Designing an antibody Fv against a nucleotidyltransferase domain-containing protein

Let us begin with a lysine. It sits on a strand of our target, a nucleotidyltransferase domain-containing protein from Methanomicrobiales, and offers a binder both a charged tip and a greasy stem. Every structure and binding outcome here is computed, and none is measured.

Here is the target: MTDSALSRIIDVVVRTLDPDTIILFGSRARGDAREDSDFDICVLKDGITKRRPLARKLYRALYGVGAPVELIVETPGVFVKNKDNPHLIYRDIARYGKVVYEKPHTG

Here is the starting Fv: VH: QVQLVQSGAEVKKPGSSVKVSCKASGYDFDFDYMHWVRQAPGQGLEWIGVILPATGKTAYNQKFKGRATITADKSTSTAYMELSSLRSEDTAVYYCARLNSNVASIPGILDVWGQGTLVTVSS VL: QIQLTQSPSSLSASVGDRVTITCSASSSVSYMYWYQQKPGKAPKAWIYKTSNLYSGVPSRFSGSGSGTDYTLTISSLQPEDFATYYCQQLGLFSSTFGGGTKVEIK

Backbone model:
């Protein structure tokens, strides 16, 4: 098993809230990241009613993961609704984001 | 220009192993998925497995679990598929193929394929 | 694991004919993917997300379906459409191919 920072981040996020999708975005996804750049991580989970408490839970769970992480926690519906809005980060995620985890389909 | 270039044809004896390489260029190798697919002569396409190079995470067709090992070398942008305990029915063309991980492309398609590597298993 | 059954396994048709190839999944899938393969060549991406034509695919091709039943249709067969067509269920970490349908021109 590869022990990369990205792999550790994905494992923590999956264990903590069982998301539908994890997307890497920002400079690392665009290919212009420096070695010390943050991991910009968008976590999509259906059924979220309170995003901020879940984000705080994730930040706590990621403490000590060994890499700086910036989180967005959102529902797939809100993401899709806003993905073309030039004033929101969701456009950058939609244009340059890389899907690095998708929840297995049970069927 | 996105390109996948595979290693050359191999002739192997039963019971041995083969390791096929797939060198990628023209895209961000680390974050796109690399699939391996084979095709026996006159037969259909058969999925072997996949790797995400950035994490090293793999998954395999159950048929090949225990015999197939898929790896990636990020420093050379090269994926590998090793098949052990070869039998005559493993004679096939082996392909690597990329699944683009971009959000707009998911669920995506295997859009770029290597040229294929013929592996012949004979006594 | 999902099995895909393509039908027919082969067919012969004349230039100008309408051709329909079917792909049945053993359980419901969200999307179906299609590839064209000519002898001695790697497969080419053809139809993605059930009904979207990949870049460069002629408009005489179409895909449809949902649940377990999917089709690829050629509205007016051309000589260059001689090939084998494969359906595929595809996820980030999983895949299954159908058995293929060989299309021959009379």
């Amino acid at each position: 098993m590869t022990d990369s920072a990205l792999s550790r981040i994905i494992d923590v996020v999956v264990r903590t809230l069982d998301p539908d999708t994890i997307i890497l975005f920002g400079s690392r996804a665009r290919g212009d990241a420096r070695e010390d750049s943050d991991f910009d991580i968008c976590v999509l989970k259906d059924g979220i009613t309170k995003r901020r408490p879940l984000a705080r839970k994730l930040y706590r769970a990621l403490y000590g993961v060994g890499a700086p992480v910036e989180l967005i926690v959102e529902t797939p519906g809100v993401f899709v609704k806003n993905k073309d809005n030039p004033h929101l980060i969701y456009r950058d995620i939609a244009r340059y984001g890389k899907v690095v985890y998708e929840k297995p389909h049970t069927g | 220009q996105v390109q996948l270039v595979q290693s050359g044809a191999e002739v192997k004896k039963p019971g041995s192993s083969v390791k096929v390489s797939c060198k990628a260029s023209g895209y961000d190798f680390d974050f796109d998925y690399m699939h391996w697919v084979r095709q026996a002569p006159g037969q259909g396409l058969e999925w072997i497995g996949v790797i995400l190079p950035a994490t090293g995470k793999t998954a395999y067709n159950q048929k090949f679990k225990g015999r197939a090992t898929i790896t990636a070398d990020k420093s050379t942008s090269t994926a590998y598929m090793e098949l052990s305990s070869l039998r005559s029915e493993d004679t096939a063309v082996y392909y690597c193929a990329r699944l683009n991980s971009n959000v707009a492309s998911i669920p995506g398609i295997l859009d770029v394929w290597g040229q294929g590597t013929l592996v012949t298993v004979s006594s | 694991q999902i099995q895909l059954t393509q039908s027919p396994s082969s067919l012969s048709a004349s230039v100008g004919d309408r051709v329909t190839i079917t792909c049945s999944a053993s359980s419901s899938v969200s999307y179906m993917y299609w590839y064209q393969q000519k002898p001695g060549k790697a497969p080419k991406a053809w139809i993605y997300k059930t009904s979207n034509l990949y870049s460069g695919v002629p408009s005489r091709f179409s895909g449809s379906g949902s649940g377990t039943d999917y089709t690829l249709t050629i509205s007016s067969l051309q000589p260059e459409d001689f090939a084998t067509y494969y359906c595929q269920q595809l996820g980030l970490f999983s895949s299954t191919f159908g058995g293929g349908t060989k299309v021959e021109i009379k």

Numbering runs sequentially along each chain. Binder residues carry VH or VL, and unmarked residues are the target's. Each design is built on the best so far, which we call the template.

We start in CDR-H3 with VH S101R/N102Q. The serine makes a backbone hydrogen bond with V99, and the asparagine brushes A94 through K98. Following these substitutions, predicted binding is greatly reduced. No reliable pose emerges, so contacts cannot tell us why.

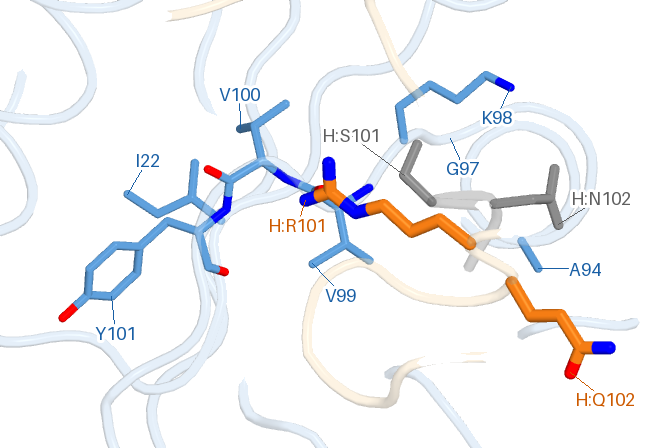
VH S101R/N102Q laid onto the template's pose, with old side chains gray, new ones orange, and target residues, including K98 and V99, blue. Here and below, any dashes link polar atoms that lie close in one sampled model; the text follows the consensus of the predictions, so the two can differ.

Next comes VH L52F/A104S. The CDR-H2 leucine rests against V100, and the CDR-H3 alanine grazes A94. This variant is predicted to bind more tightly than the template, and both substitutions stay. The partners are unchanged. A ring may cover V100 better, but we cannot credit either substitution alone.

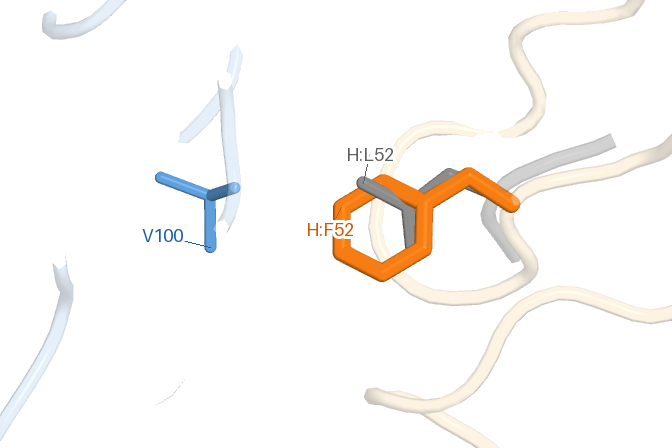
VH L52F beside V100.

In CDR-L3, VL L92E replaces a leucine lying against Y101 and E102. The modelled complex shows severely impaired binding, with no dependable pose. Plausibly, glutamate gives up hydrophobic packing and is repelled by E102.

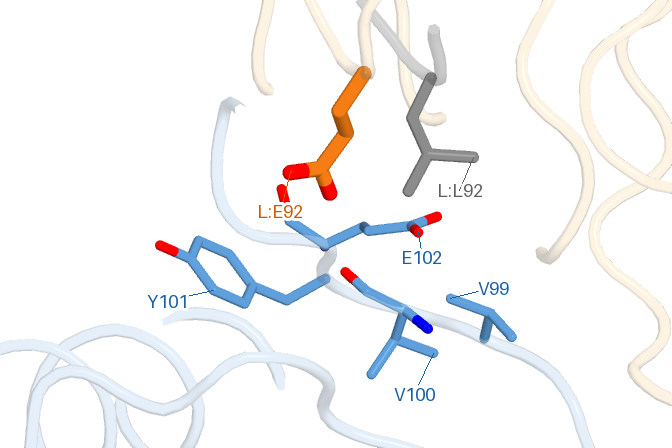
VL L92E with Y101 and E102.

Now take VH D28N, where a CDR-H1 aspartate skims A29 and G31. Predicted binding is enhanced, and we keep the substitution. Asparagine adds only a faint touch on R28, which explains little, though shedding the charge may help.

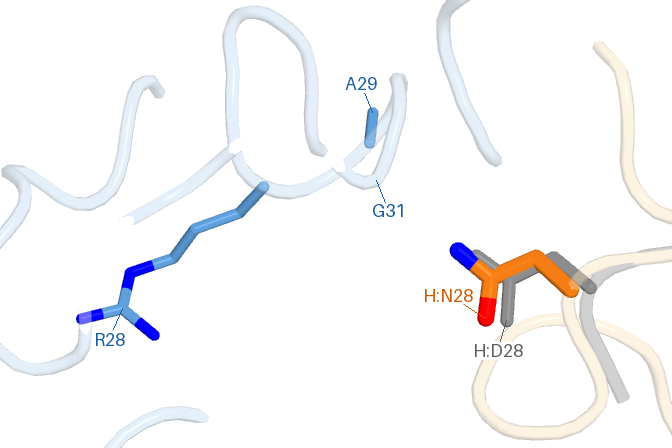
VH D28N near R28, A29 and G31.

VH F31N/G56Q changes a CDR-H1 ring nestled against L24 and K98, and a CDR-H2 glycine just reaching T2. This variant is expected to bind far less tightly. The asparagine hydrogen-bonds to the R28 backbone and keeps K98 but loses L24, while the glutamine finds no lasting partner. The lost hydrophobic cover is a likely cost.

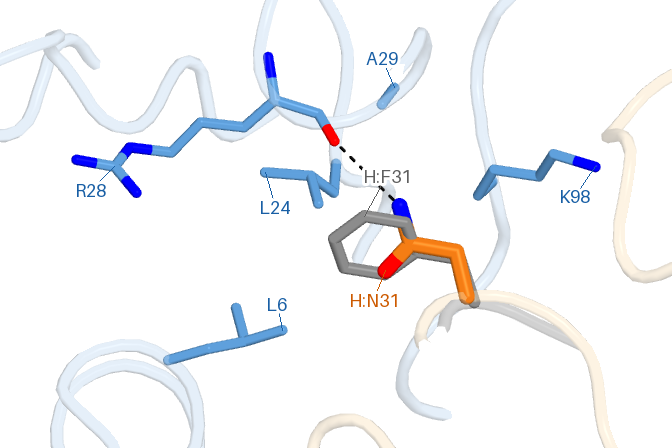
VH F31N among L6, L24, R28 and K98.

Consider VH F52N/V103T. The phenylalanine covers V100, while the CDR-H3 valine sits in a pocket of I23, F79, A94 and G97, pairing backbones with G97. The computed complex shows badly impaired binding and no trustworthy pose. Both substitutions bring polar groups to greasy surfaces, so either could be responsible.

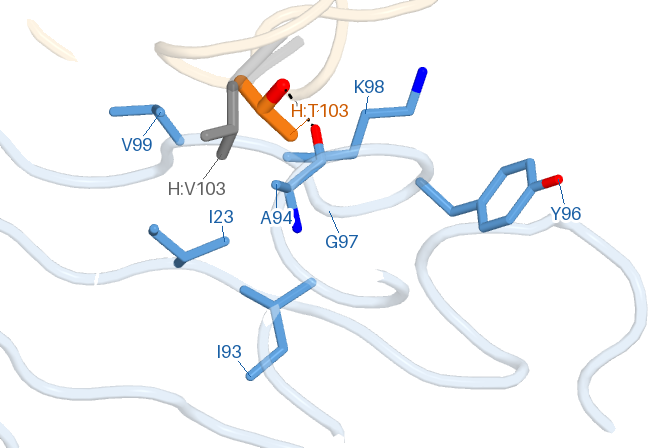
VH V103T with I23, A94 and G97.

In VH Y33R/G56I, the original CDR-H1 tyrosine hydrogen-bonds to the V99 backbone, and the glycine grazes T2. Predicted binding is sharply reduced. Yet arginine bonds to the backbones of both V99 and V100, and isoleucine still brushes T2. The contacts leave this unexplained; perhaps the ring or the glycine's flexibility matters.

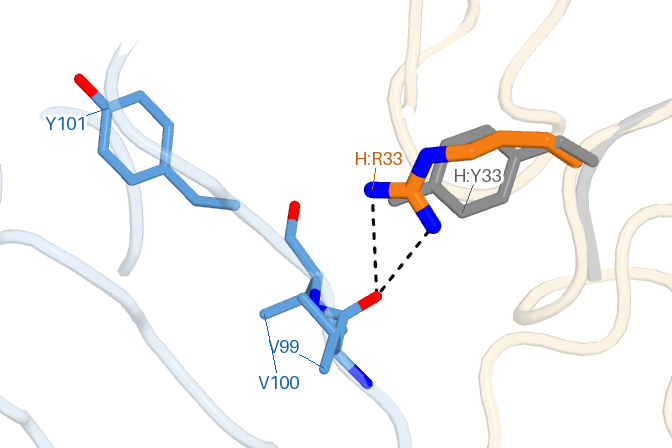
VH Y33R beside V99, V100 and Y101.

VH A54Y/VL L92I alters a CDR-H2 alanine lightly touching S4 and L6, and the leucine against Y101 and E102. This variant is predicted to bind far less tightly. Tyrosine leans on L6, isoleucine trades Y101 for V99, and elsewhere VH D32 loses its salt bridge with K98. That suggests a disturbance spreading across the interface.

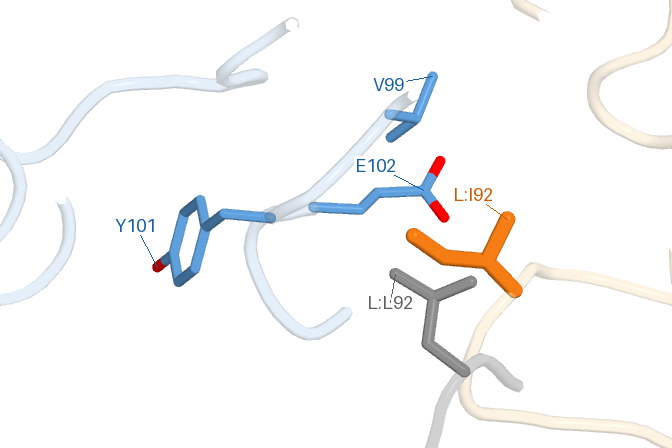
VL L92I with V99, Y101 and E102.

VH T55W replaces a CDR-H2 threonine resting on helix residues L6 and S7. The modelled complex shows greatly impaired binding. Tryptophan hydrogen-bonds to S7 and lies against S7 and I10, but leaves L6. It is probably too large for the threonine's seat.

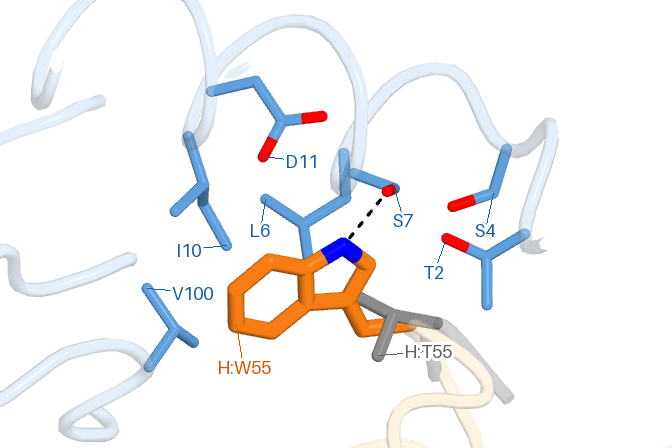
VH T55W near L6, S7 and I10.

Now to our lysine, with VH D32Q/N102Q. The CDR-H1 aspartate forms the salt bridge with K98, and the asparagine skims R95, G97 and K98. Predicted binding is strongly reduced. VH Q32 hardly reaches K98, although VH Q102 lies against it and bonds to the R95 backbone. Losing the charge pair is a plausible cause, though it is not isolated.

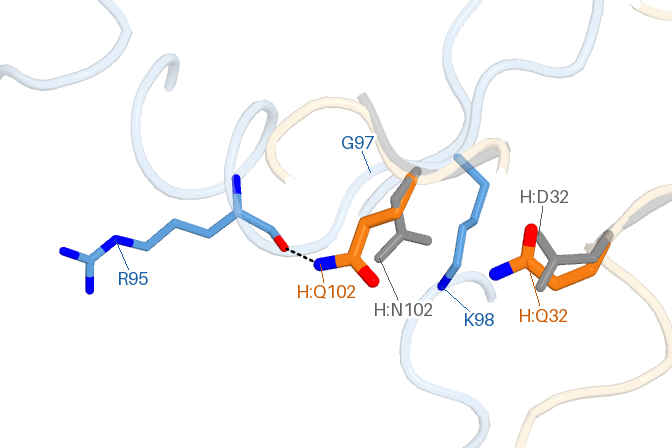
VH D32Q/N102Q with R95, G97 and K98.

VH N28T/N102G changes two light contacts, the first with R28, A29 and G31, the second with R95, G97 and K98. This variant is expected to bind about as tightly as the template, which stays. Threonine brushes only G31, and glycine G97 and K98, so neither asparagine seems essential here.

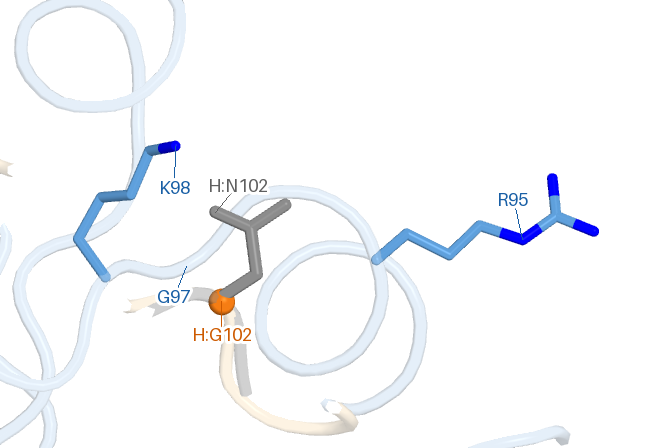
VH N102G near R95, G97 and K98.

In VH T55S/V103I, the threonine on L6 and S7 loses a methyl group, and the valine among I23, F79, A94 and G97 gains one. The computed complex shows severely impaired binding, and its pose is uncertain. Lost helix packing or a crowded pocket could account for it.

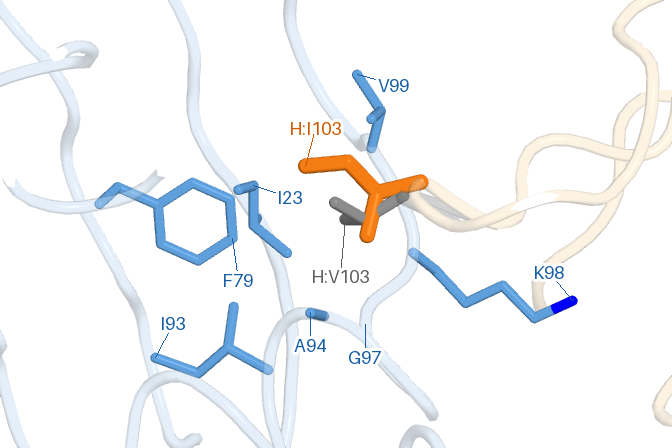
VH V103I among I23, F79, A94 and G97.

VH V103L/VL L92I changes that same pocket valine and the leucine against Y101 and E102. Predicted binding is greatly reduced, with no reliable pose. Both side chains remain hydrophobic, which suggests that shape matters at one or both positions.

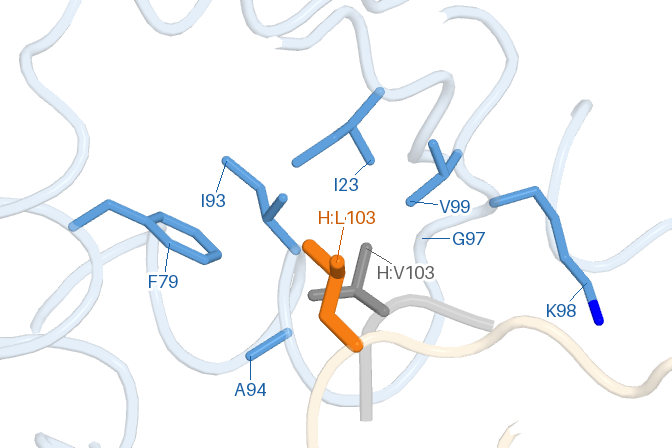
VH V103L with I23, F79, A94 and G97.

Next is VH G56E/S101R, at the glycine near T2 and the serine paired with V99. This variant is predicted to bind less tightly. Glutamate settles against T2, while arginine keeps the backbone bond, lies on V99 and forms a salt bridge with E102. These added contacts do not explain the decline.

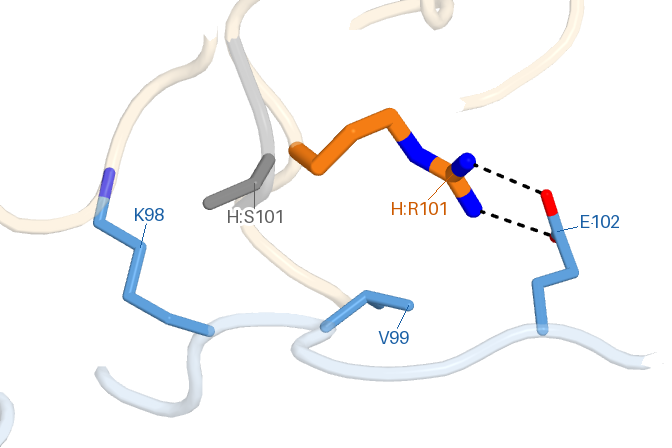
VH S101R with K98, V99 and E102.

VH S101V changes only that serine, backbone-bonded to V99. The modelled complex shows impaired binding. Valine keeps the bond and presses against K98 and V99, and VH Y33 gains a hydrogen bond to the V100 backbone. Taken with the arginine designs, this suggests that extra bulk here carries a cost.

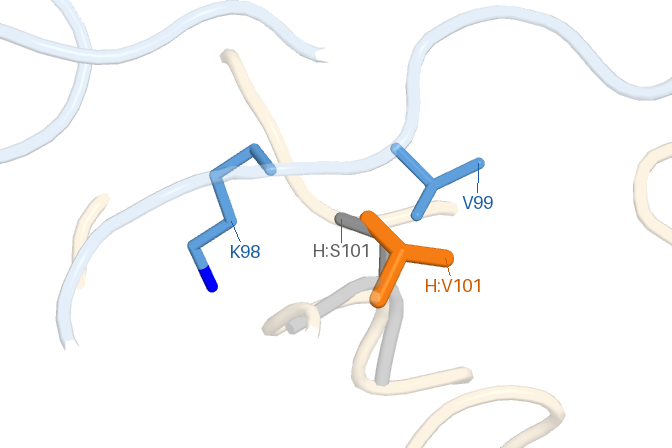
VH S101V beside K98 and V99.

Consider VH F31Y/S104N. The phenylalanine lies against L24 and K98, and in the current template the serine pairs backbones with A94. Predicted binding is enhanced, and both substitutions go forward. Tyrosine adds L6 to the ring's partners, asparagine rests on A94 and bonds to its backbone, and VH N102 gains a bond to the G97 backbone. Either substitution may be improving the fit.

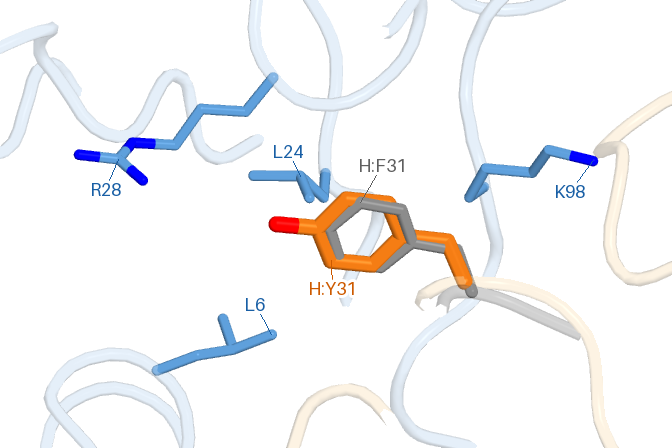
VH F31Y among L6, L24, R28 and K98.

VH Y31T/Y33K replaces the ring on L6, L24 and K98 and the tyrosine bonded to the V99 backbone. This variant is expected to bind far less tightly. Threonine retains only K98, lysine has no steady partner, and VH N104 now bonds to A94 through its own backbone. Removing the rings probably costs both packing and an anchor on the strand.

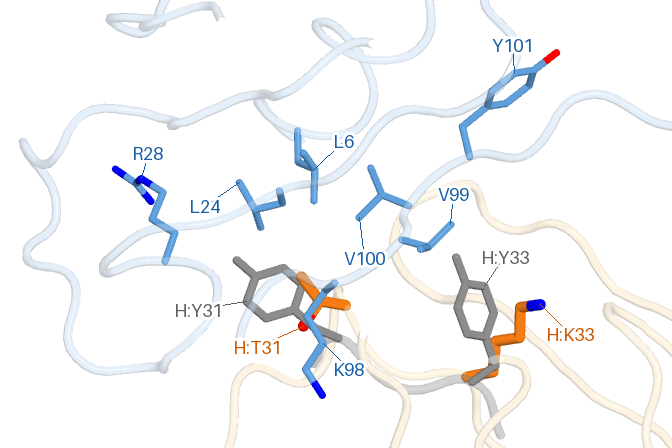
VH Y31T/Y33K with L6, L24, K98 and V99.

The best design overall therefore carries VH D28N/F31Y/L52F/A104N, the last reached by way of serine. It is predicted to bind far better than the start, and its interface is modelled with confidence.

Here is its sequence: VH: QVQLVQSGAEVKKPGSSVKVSCKASGYNFDYDYMHWVRQAPGQGLEWIGVIFPATGKTAYNQKFKGRATITADKSTSTAYMELSSLRSEDTAVYYCARLNSNVNSIPGILDVWGQGTLVTVSS VL: QIQLTQSPSSLSASVGDRVTITCSASSSVSYMYWYQQKPGKAPKAWIYKTSNLYSGVPSRFSGSGSGTDYTLTISSLQPEDFATYYCQQLGLFSSTFGGGTKVEIK

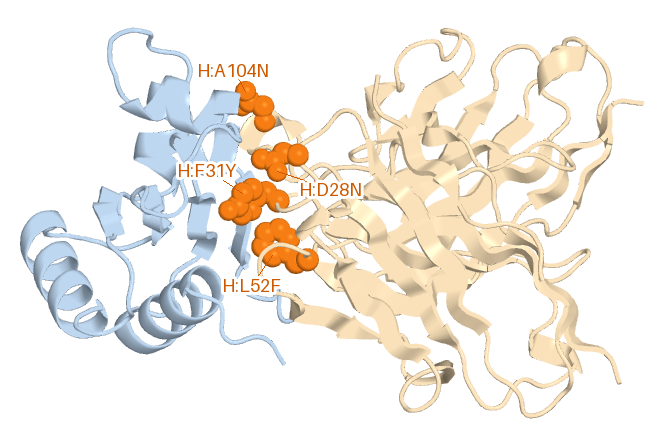
The final complex, with the target pale blue, the binder pale orange, and side chains that differ from the start as orange spheres.

So what does this target want? The predictions favor a CDR-H3 that pairs backbones with G97 and V99, with a small serine at VH 101 and valine at VH 103, in the pocket beside I23 and F79. Around it, they favor aromatic rings: VH Y31 over L6, L24 and K98, VH Y33 at the V99 backbone, and VH F52 on V100. They also favor aspartate at VH 32 opposite our lysine, compact threonine at VH 55, leucine at VL 92, a neutral residue at VH 28, and asparagine at VH 104 beside A94. Many of these preferences rest on paired substitutions, so hold them loosely.

The predictions discourage stripping out the rings, breaking the K98 salt bridge, reshaping the pocket valine, adding bulk at VH 55 or VH 101, and placing an acid beside E102. Several designs gain contacts while losing predicted affinity, so a new contact is worth weighing against the fit it may disturb.